Side-chain replacements in a nanobody designed against a BrnT family toxin

Target, a bacterial BrnT family toxin: MIENGYIDFEWDECKAAINAEKHGVSFEAAADAFSDPYARVVPNGKHSDYEERFFLIGMDLESRVLTVCHCERRGGSTIRIISARKSTRTEEREYWRYRNE

Starting binder, a 122-residue nanobody (VHH): AVQLQASGGGFVQPGGSLRLSCAASGFISILMPMGWFRQAPGKEREFVSAIGGINGNTYYADSVKGRFTISRDNSKNTVYLQMNSLRAEDTATYYCAASQYGFPRPSDFDYWGQGTQVTVSS

Here is the predicted structure of the unmutated complex.
Amino acid sequence: MIENGYIDFEWDECKAAINAEKHGVSFEAAADAFSDPYARVVPNGKHSDYEERFFLIGMDLESRVLTVCHCERRGGSTIRIISARKSTRTEEREYWRYRNE
Amino acid sequence: AVQLQASGGGFVQPGGSLRLSCAASGFISILMPMGWFRQAPGKEREFVSAIGGINGNTYYADSVKGRFTISRDNSKNTVYLQMNSLRAEDTATYYCAASQYGFPRPSDFDYWGQGTQVTVSS
């Protein structure tokens, strides 16, 4: 099914509005961070029994380093964005350390 | 935790073919690139091939271009390495690996499986 490398994005518009109010980050900007070649993906949680949620840490088109909580749908052809925020100073420092290597 | 299980190794004559499989289980994302490395006795582990998560791009070491093909079945979290036109210098333990970075350098692979032996000899 997923042979051509295309990934689609989806989200709940009400959650997108709440997220923009709370964090100042649109889900459109969050989706753009997935194209950052220096982005990384980490499990969402410290325990192995967490569901299939992940954080992506990557830069949007406005040069902000974002942390984007998401899950995978339709066998991985669709990324569902759950929340997005500006990365913490620690997350951003790790992002720049990797990018500047 | 992420677990990677490599299989498909074996003994084959020069010019022959083998297909390696790497099944990923645990907490692994389609966005995480997967790839293959190999290590012959007395040599450094070297990059063989990788397939990207987001764009599906494939990458090959110069020594295997045109002979090896990497592919991925995301519904099974499984990566394959089709090895054709095998040569004695392809003899090595082959390791499956995965990276948390979307466009990793060979040094950026964080998760490693057990190796599978490939022996090419007449």

The site was a set of target strands bordered by loops and helices. In the starting model, the binder's CDR1 lay against target Phe34, Val41, Pro43, Phe54, Glu72 and their neighbours, while CDR2 touched target Ile7. CDR3 paired its backbone with target Ala39 and Val41 and reached across to target Tyr98 and Glu101. Numbering here is sequential along each chain rather than by an antibody scheme, and every replacement was in the binder. All structures and binding changes described were predicted by computer, and none was measured.

Trial 1 applied p.Ile30Tyr + p.Asp108Trp to the starting design, which served as the current lead. Ile30 in CDR1 had rested against target Glu72 and Gly76, with a backbone hydrogen bond to the glutamate. Asp108 in CDR3 had touched and hydrogen-bonded to target Tyr98, near the like charge of target Glu101. Computed binding went down sharply. No reliable placement of the binder emerged, so neither aromatic replacement could be singled out as the cause.

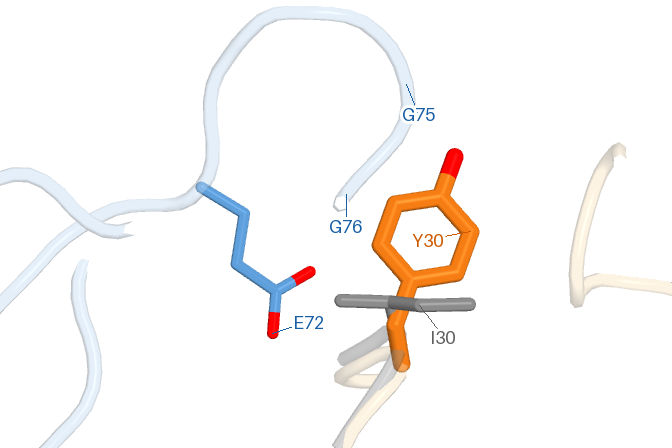
The p.Ile30Tyr replacement, with the old side chain in gray, the new one in orange, and target Glu72, Gly75 and Gly76 in blue. Throughout, dashed lines are the polar contacts of just the one model drawn; only those that persist from model to model count as bonds in the text.

Trial 2 made p.Tyr101Trp in CDR3, where the tyrosine had lain against target Arg40 and Tyr98. Computed binding went down. Tryptophan kept both partners and reached target Glu94, but binder Gln100 lost its packing against target Arg40, and binder Asp108 its hydrogen bond to target Tyr98. The larger ring may have unsettled its neighbours.

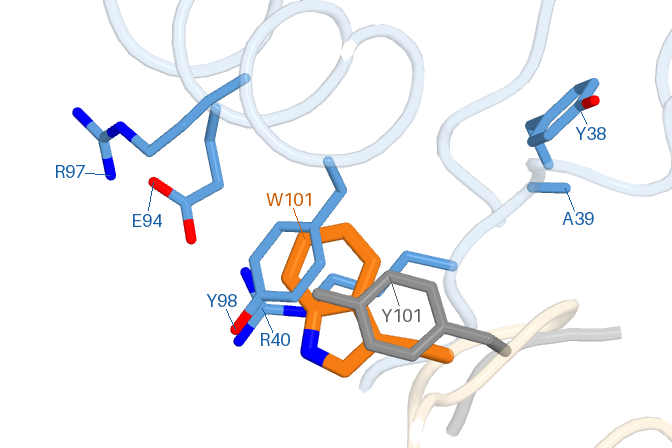
The p.Tyr101Trp replacement among target residues including Arg40, Glu94 and Tyr98.

Trial 3 tested p.Ile30Tyr alone, changing the isoleucine beside target Glu72 and Gly76. This sent computed binding down. Tyrosine preserved those contacts and added target Gly75, while packing against target Ile7, Arg40 and Tyr98 was reduced elsewhere. A ring with a polar tip perhaps suited this spot poorly. The loss was smaller than in trial 1, suggesting that binder Trp108 had added to the damage there.

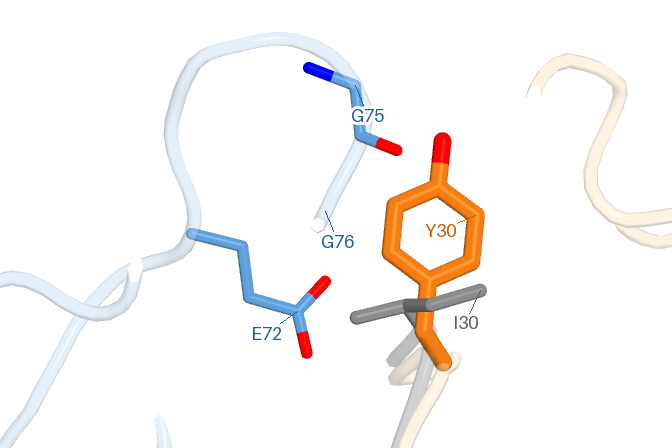
The p.Ile30Tyr replacement beside target Glu72, Gly75 and Gly76.

Trial 4 combined p.Phe27Leu + p.Ser29Asn in CDR1. Phe27 had touched target Pro43 and Glu52, and Ser29 had sat against target Phe54 while hydrogen-bonding to target Glu72. Computed binding went down by a large margin. Leucine retained the phenylalanine's partners. Asparagine touched both of the serine's, but its hydrogen bond went to target His70. Losing a compact hydroxyl-to-carboxylate bond was a plausible cause, although the paired change did not isolate it.

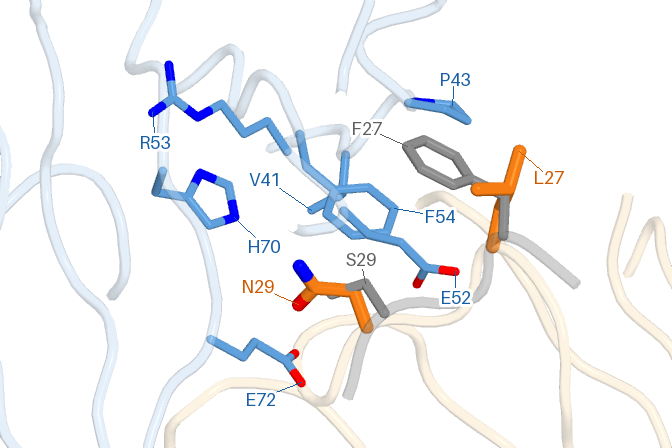
The p.Phe27Leu + p.Ser29Asn replacements with target Pro43, Glu52, Phe54, His70 and Glu72.

Trial 5 introduced p.Phe103Leu in CDR3, whose ring had leaned on target Pro37. Computed binding was essentially unchanged, and the replacement was not kept. Leucine touched target Pro37 and Tyr38, and its backbone hydrogen-bonded to target Tyr98. These gains may have been cancelled as binder Asp108 let go of that same Tyr98 and binder Leu31 parted from target Ile79.

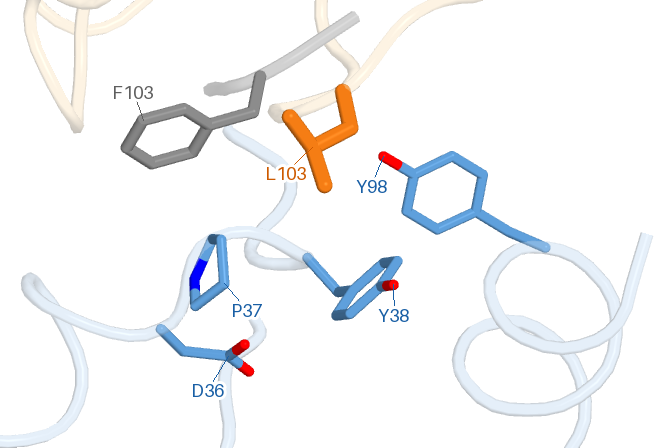
The p.Phe103Leu replacement near target Asp36, Pro37, Tyr38 and Tyr98.

In trial 6, p.Phe27Val removed the ring that had met target Pro43 and Glu52. Computed binding held level, leaving the current lead in place. Valine reached both residues and also target Phe54, so a small nonpolar side chain appeared sufficient for this patch.

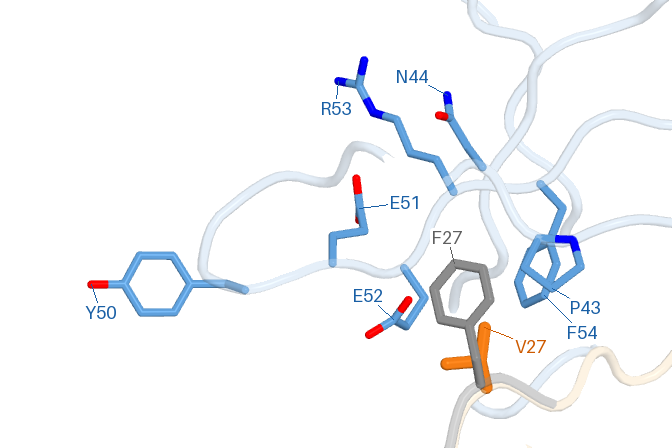
The p.Phe27Val replacement with target residues including Pro43, Glu52 and Phe54.

Trial 7 paired p.Asn55Trp + p.Asp108Val. Asn55 in CDR2 had only grazed target Asn4, whereas Asp108 had hydrogen-bonded to target Tyr98. With the pair, computed binding went down. Tryptophan made only glancing contacts with target Asn4, Gly5, Tyr6 and Ser35. Valine still touched target Tyr98 and removed the like charge near target Glu101, but its side chain could not form a hydrogen bond. That loss, and reduced packing on target Pro37, Arg40 and His70, may have outweighed any relief from repulsion.

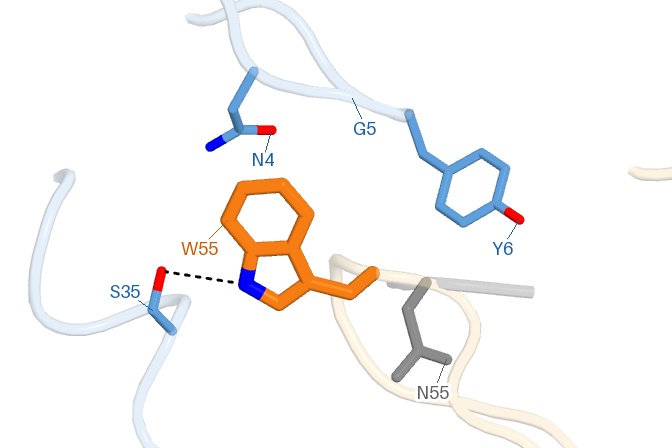
The p.Asn55Trp replacement near target Asn4, Gly5, Tyr6 and Ser35.

Trial 8 made p.Leu31Ile + p.Phe103Ile. Leu31 in CDR1 had nestled among target Phe34, Val41, His70 and Ile79, and Phe103 had touched target Pro37. Computed binding went down. Binder Ile31 no longer reached target His70 or Ile79. Binder Ile103 gained packing on target Tyr38 and backbone hydrogen bonds to target Pro37 and Tyr98, while binder Asp108 lost its hold on the latter. Isoleucine branches closer to the backbone than leucine and may have filled the space at position 31 less well, though either replacement could have contributed.

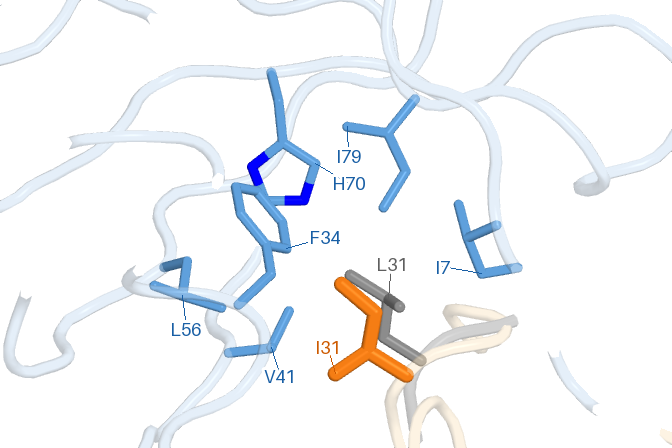
The p.Leu31Ile replacement among target Phe34, Val41, His70 and Ile79.

Trial 9 tried p.Ile30Asn at the contact with target Glu72 and Gly76. Here computed binding went down. Asparagine kept the backbone bond to the glutamate but lost the glycine, and the binder shifted, giving up contacts with target Arg40 and Tyr98. A short polar side chain probably steadied the loop less well than isoleucine.

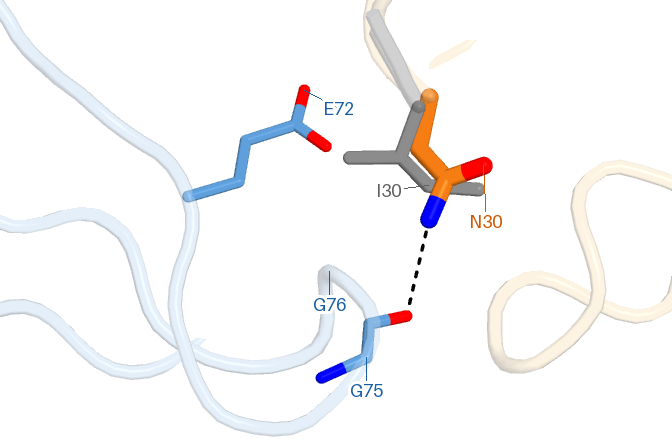
The p.Ile30Asn replacement beside target Glu72, Gly75 and Gly76.

Trial 10 joined p.Ile30Met + p.Tyr101Phe. The isoleucine had touched target Glu72 and Gly76, and the tyrosine target Arg40 and Tyr98. Computed binding went down, so the starting design remained the current lead. All those contacts survived and methionine added target Ser77, which left the decline unexplained.

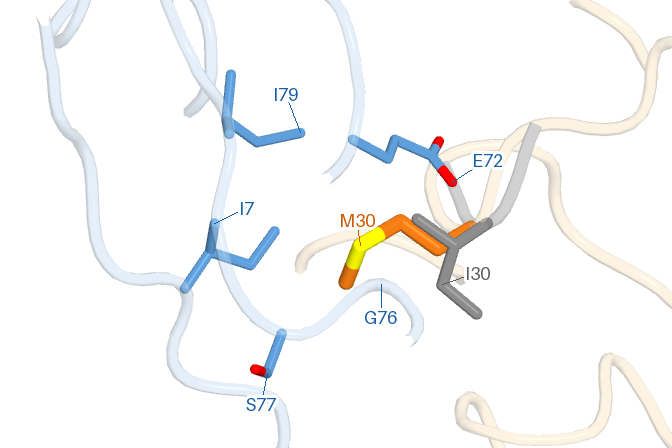
The p.Ile30Met replacement with target Ile7, Glu72, Gly76, Ser77 and Ile79.

Trial 11 made p.Gly102Met in CDR3, where glycine had offered just a backbone hydrogen bond to target Ala39. Computed binding went up, and this design became the current lead. Methionine kept the bond and laid its side chain against target Val41 and Leu56. The gain likely came from covering nonpolar strand surface without disturbing the backbone pairing.

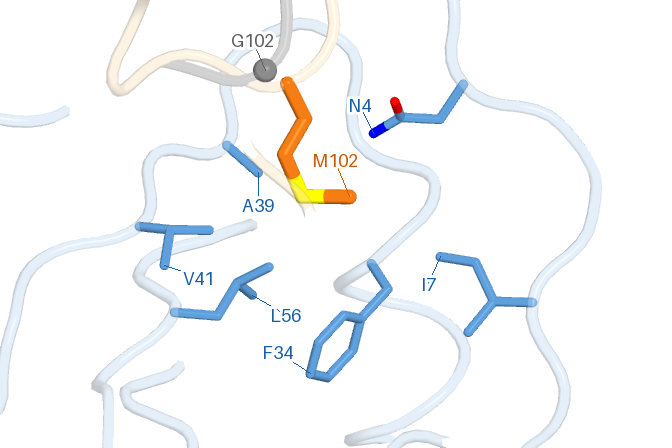
The p.Gly102Met replacement among target residues including Ala39, Val41 and Leu56.

Trial 12 added p.Phe27Val + p.Ile30Phe. In the current lead, Phe27 had touched target Pro43, His47 and Glu52, and Ile30 target Glu72 and Gly76. Computed binding stayed about the same, and neither replacement was retained. Valine traded target His47 for target Phe54, while phenylalanine kept the isoleucine's contacts and added target Ile79. Position 30 could apparently accommodate a nonpolar ring, at least in this combination.

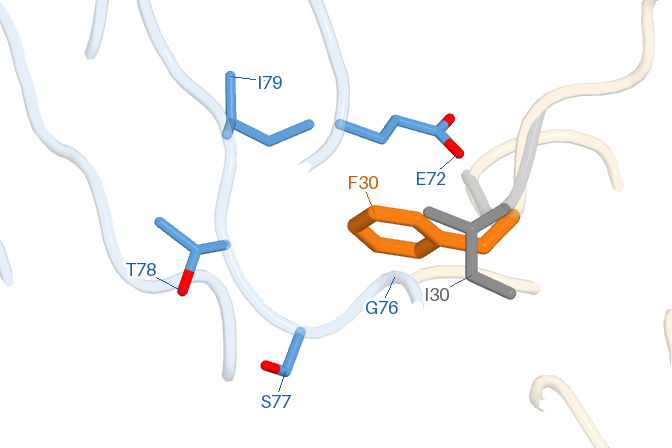
The p.Ile30Phe replacement with target Glu72, Gly76, Ser77, Thr78 and Ile79.

Trial 13 tested p.Ile28Leu at a CDR1 residue that had merely brushed target Glu52 and Phe54. There was no appreciable change in computed binding, and the current lead stood. Leucine only skimmed target Phe54, as might be expected of a similar side chain at the edge of the interface.

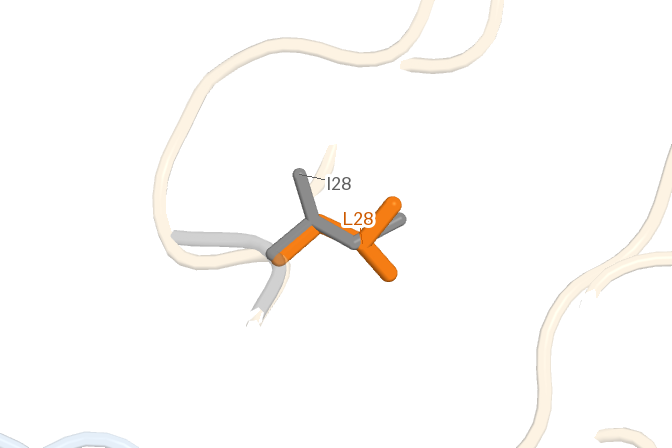
The p.Ile28Leu replacement, with no target residue near enough to be drawn.

In trial 14, p.Ile30Leu altered the branching of the side chain next to target Glu72 and Gly76. Computed binding held steady, and isoleucine stayed. Leucine lost the glycine contact but kept both packing and the backbone bond to the glutamate. Asparagine had done likewise and fared worse, which suggested that nonpolar character mattered more than touching target Gly76.

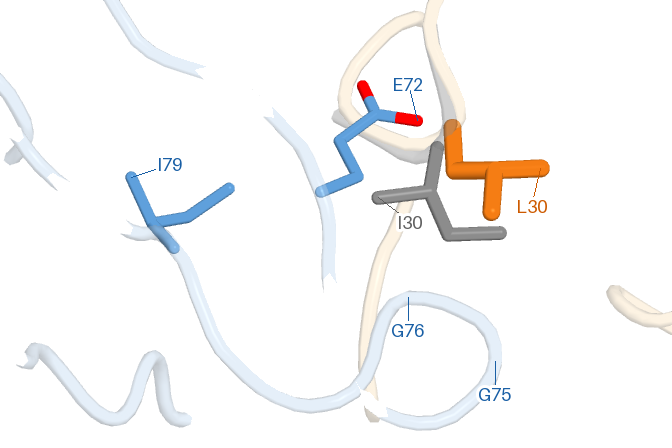
The p.Ile30Leu replacement beside target Glu72, Gly75, Gly76 and Ile79.

Trial 15 repeated p.Phe103Leu, now next to binder Met102, where the ring had touched target Glu3, Asp36 and Pro37. Computed binding went up, and leucine joined the current lead. It kept target Pro37 and formed a backbone hydrogen bond to target Tyr98. The binder shifted, bringing its Met102 against target Pro37 and Ala39, although its Asp108 drew away from target Tyr98. Since the same replacement had been neutral beside glycine, the smaller side chain may have helped by letting methionine settle in.

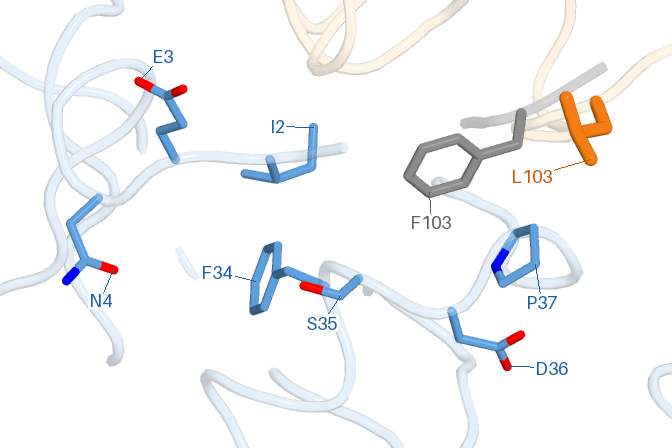
The p.Phe103Leu replacement with target residues including Glu3, Asp36 and Pro37.

Trial 16 made p.Ser29Met, replacing the serine that had touched target Phe54 and hydrogen-bonded to target Glu72. Computed binding went down steeply. Methionine found no stable contact, binder Ile30 lost both its backbone bond and its packing with target Glu72, and binder Phe27 left target Glu52. Together with trial 4, this suggested that a small hydroxyl side chain was important for seating CDR1.

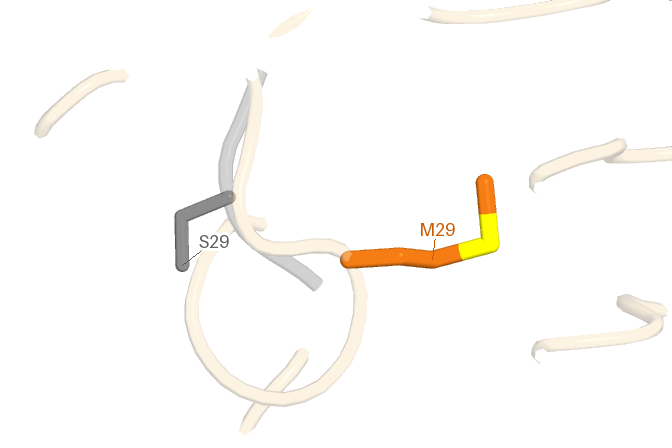
The p.Ser29Met replacement, with the old binder laid onto the new pose and no target residue near enough to be drawn.

Trial 17 introduced p.Arg105Ile in CDR3, where arginine had formed a salt bridge with target Glu101. Computed binding went down, and arginine was retained. Isoleucine made only faint contact with target Tyr98, probably lacking both the reach and the positive charge suited to this part of the site.

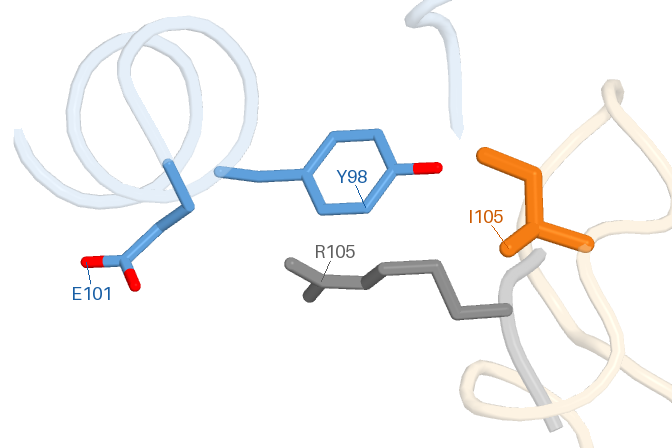
The p.Arg105Ile replacement near target Tyr98 and Glu101.

Trial 18 combined p.Ile54Phe + p.Asp108Tyr. Ile54 in CDR2 had rested on target Ile7 and Phe34, while Asp108 by then scarcely met target Tyr98. Computed binding went up, and both replacements entered the current lead. The new phenylalanine lay against target Gly5 and Ile7. The tyrosine touched target Tyr98 and Glu101 and hydrogen-bonded to the glutamate. Binder Gln100 and Arg105 gained hydrogen bonds to target Arg40 and the backbone of target Tyr98, respectively, though some packing was lost elsewhere. A neutral hydrogen-bond donor plausibly suited target Glu101 better than an acid, but the contributions of the two replacements could not be separated.

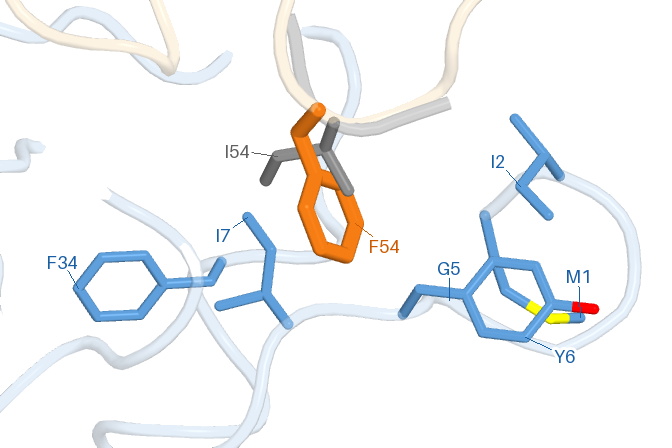
The p.Ile54Phe replacement among target residues including Gly5, Ile7 and Phe34.

The best design overall carried p.Ile54Phe + p.Gly102Met + p.Phe103Leu + p.Asp108Tyr, and its computed binding was far above that of the start, with a confidently predicted interface.

Final sequence: AVQLQASGGGFVQPGGSLRLSCAASGFISILMPMGWFRQAPGKEREFVSAIGGFNGNTYYADSVKGRFTISRDNSKNTVYLQMNSLRAEDTATYYCAASQYMLPRPSYFDYWGQGTQVTVSS

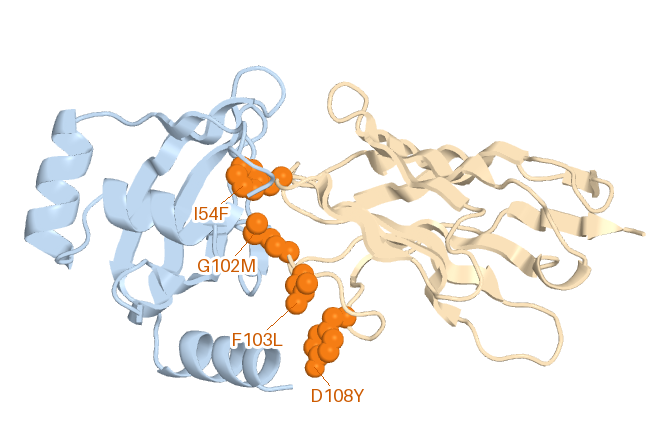
The whole final complex, with the target in pale blue, the binder in pale orange, and side chains that differ from the start as orange spheres.

Against this target, the predictions favored a CDR1 anchored on target Glu72 through the hydroxyl of binder Ser29 and the backbone of residue 30. Isoleucine or leucine served at position 30, and phenylalanine was tolerated in one pairing. Binder Leu31 covered nonpolar target Phe34, Val41 and Ile79, while positions 27 and 28 accepted other nonpolar side chains without benefit.

In CDR3, the predictions favored backbone pairing with target Pro37, Ala39 and Val41, supported by binder Tyr101, the nonpolar reach of Met102, Leu103 beside that methionine, and the long, positively charged Arg105. Aromatic binder Phe54 and Tyr108 were favored as a pair. The models argued against larger side chains at binder position 29, tyrosine or asparagine at 30, tryptophan at 101 and isoleucine at 105. Isoleucine at 31 and tryptophan at 108 were also suspect, though each was seen only alongside another replacement.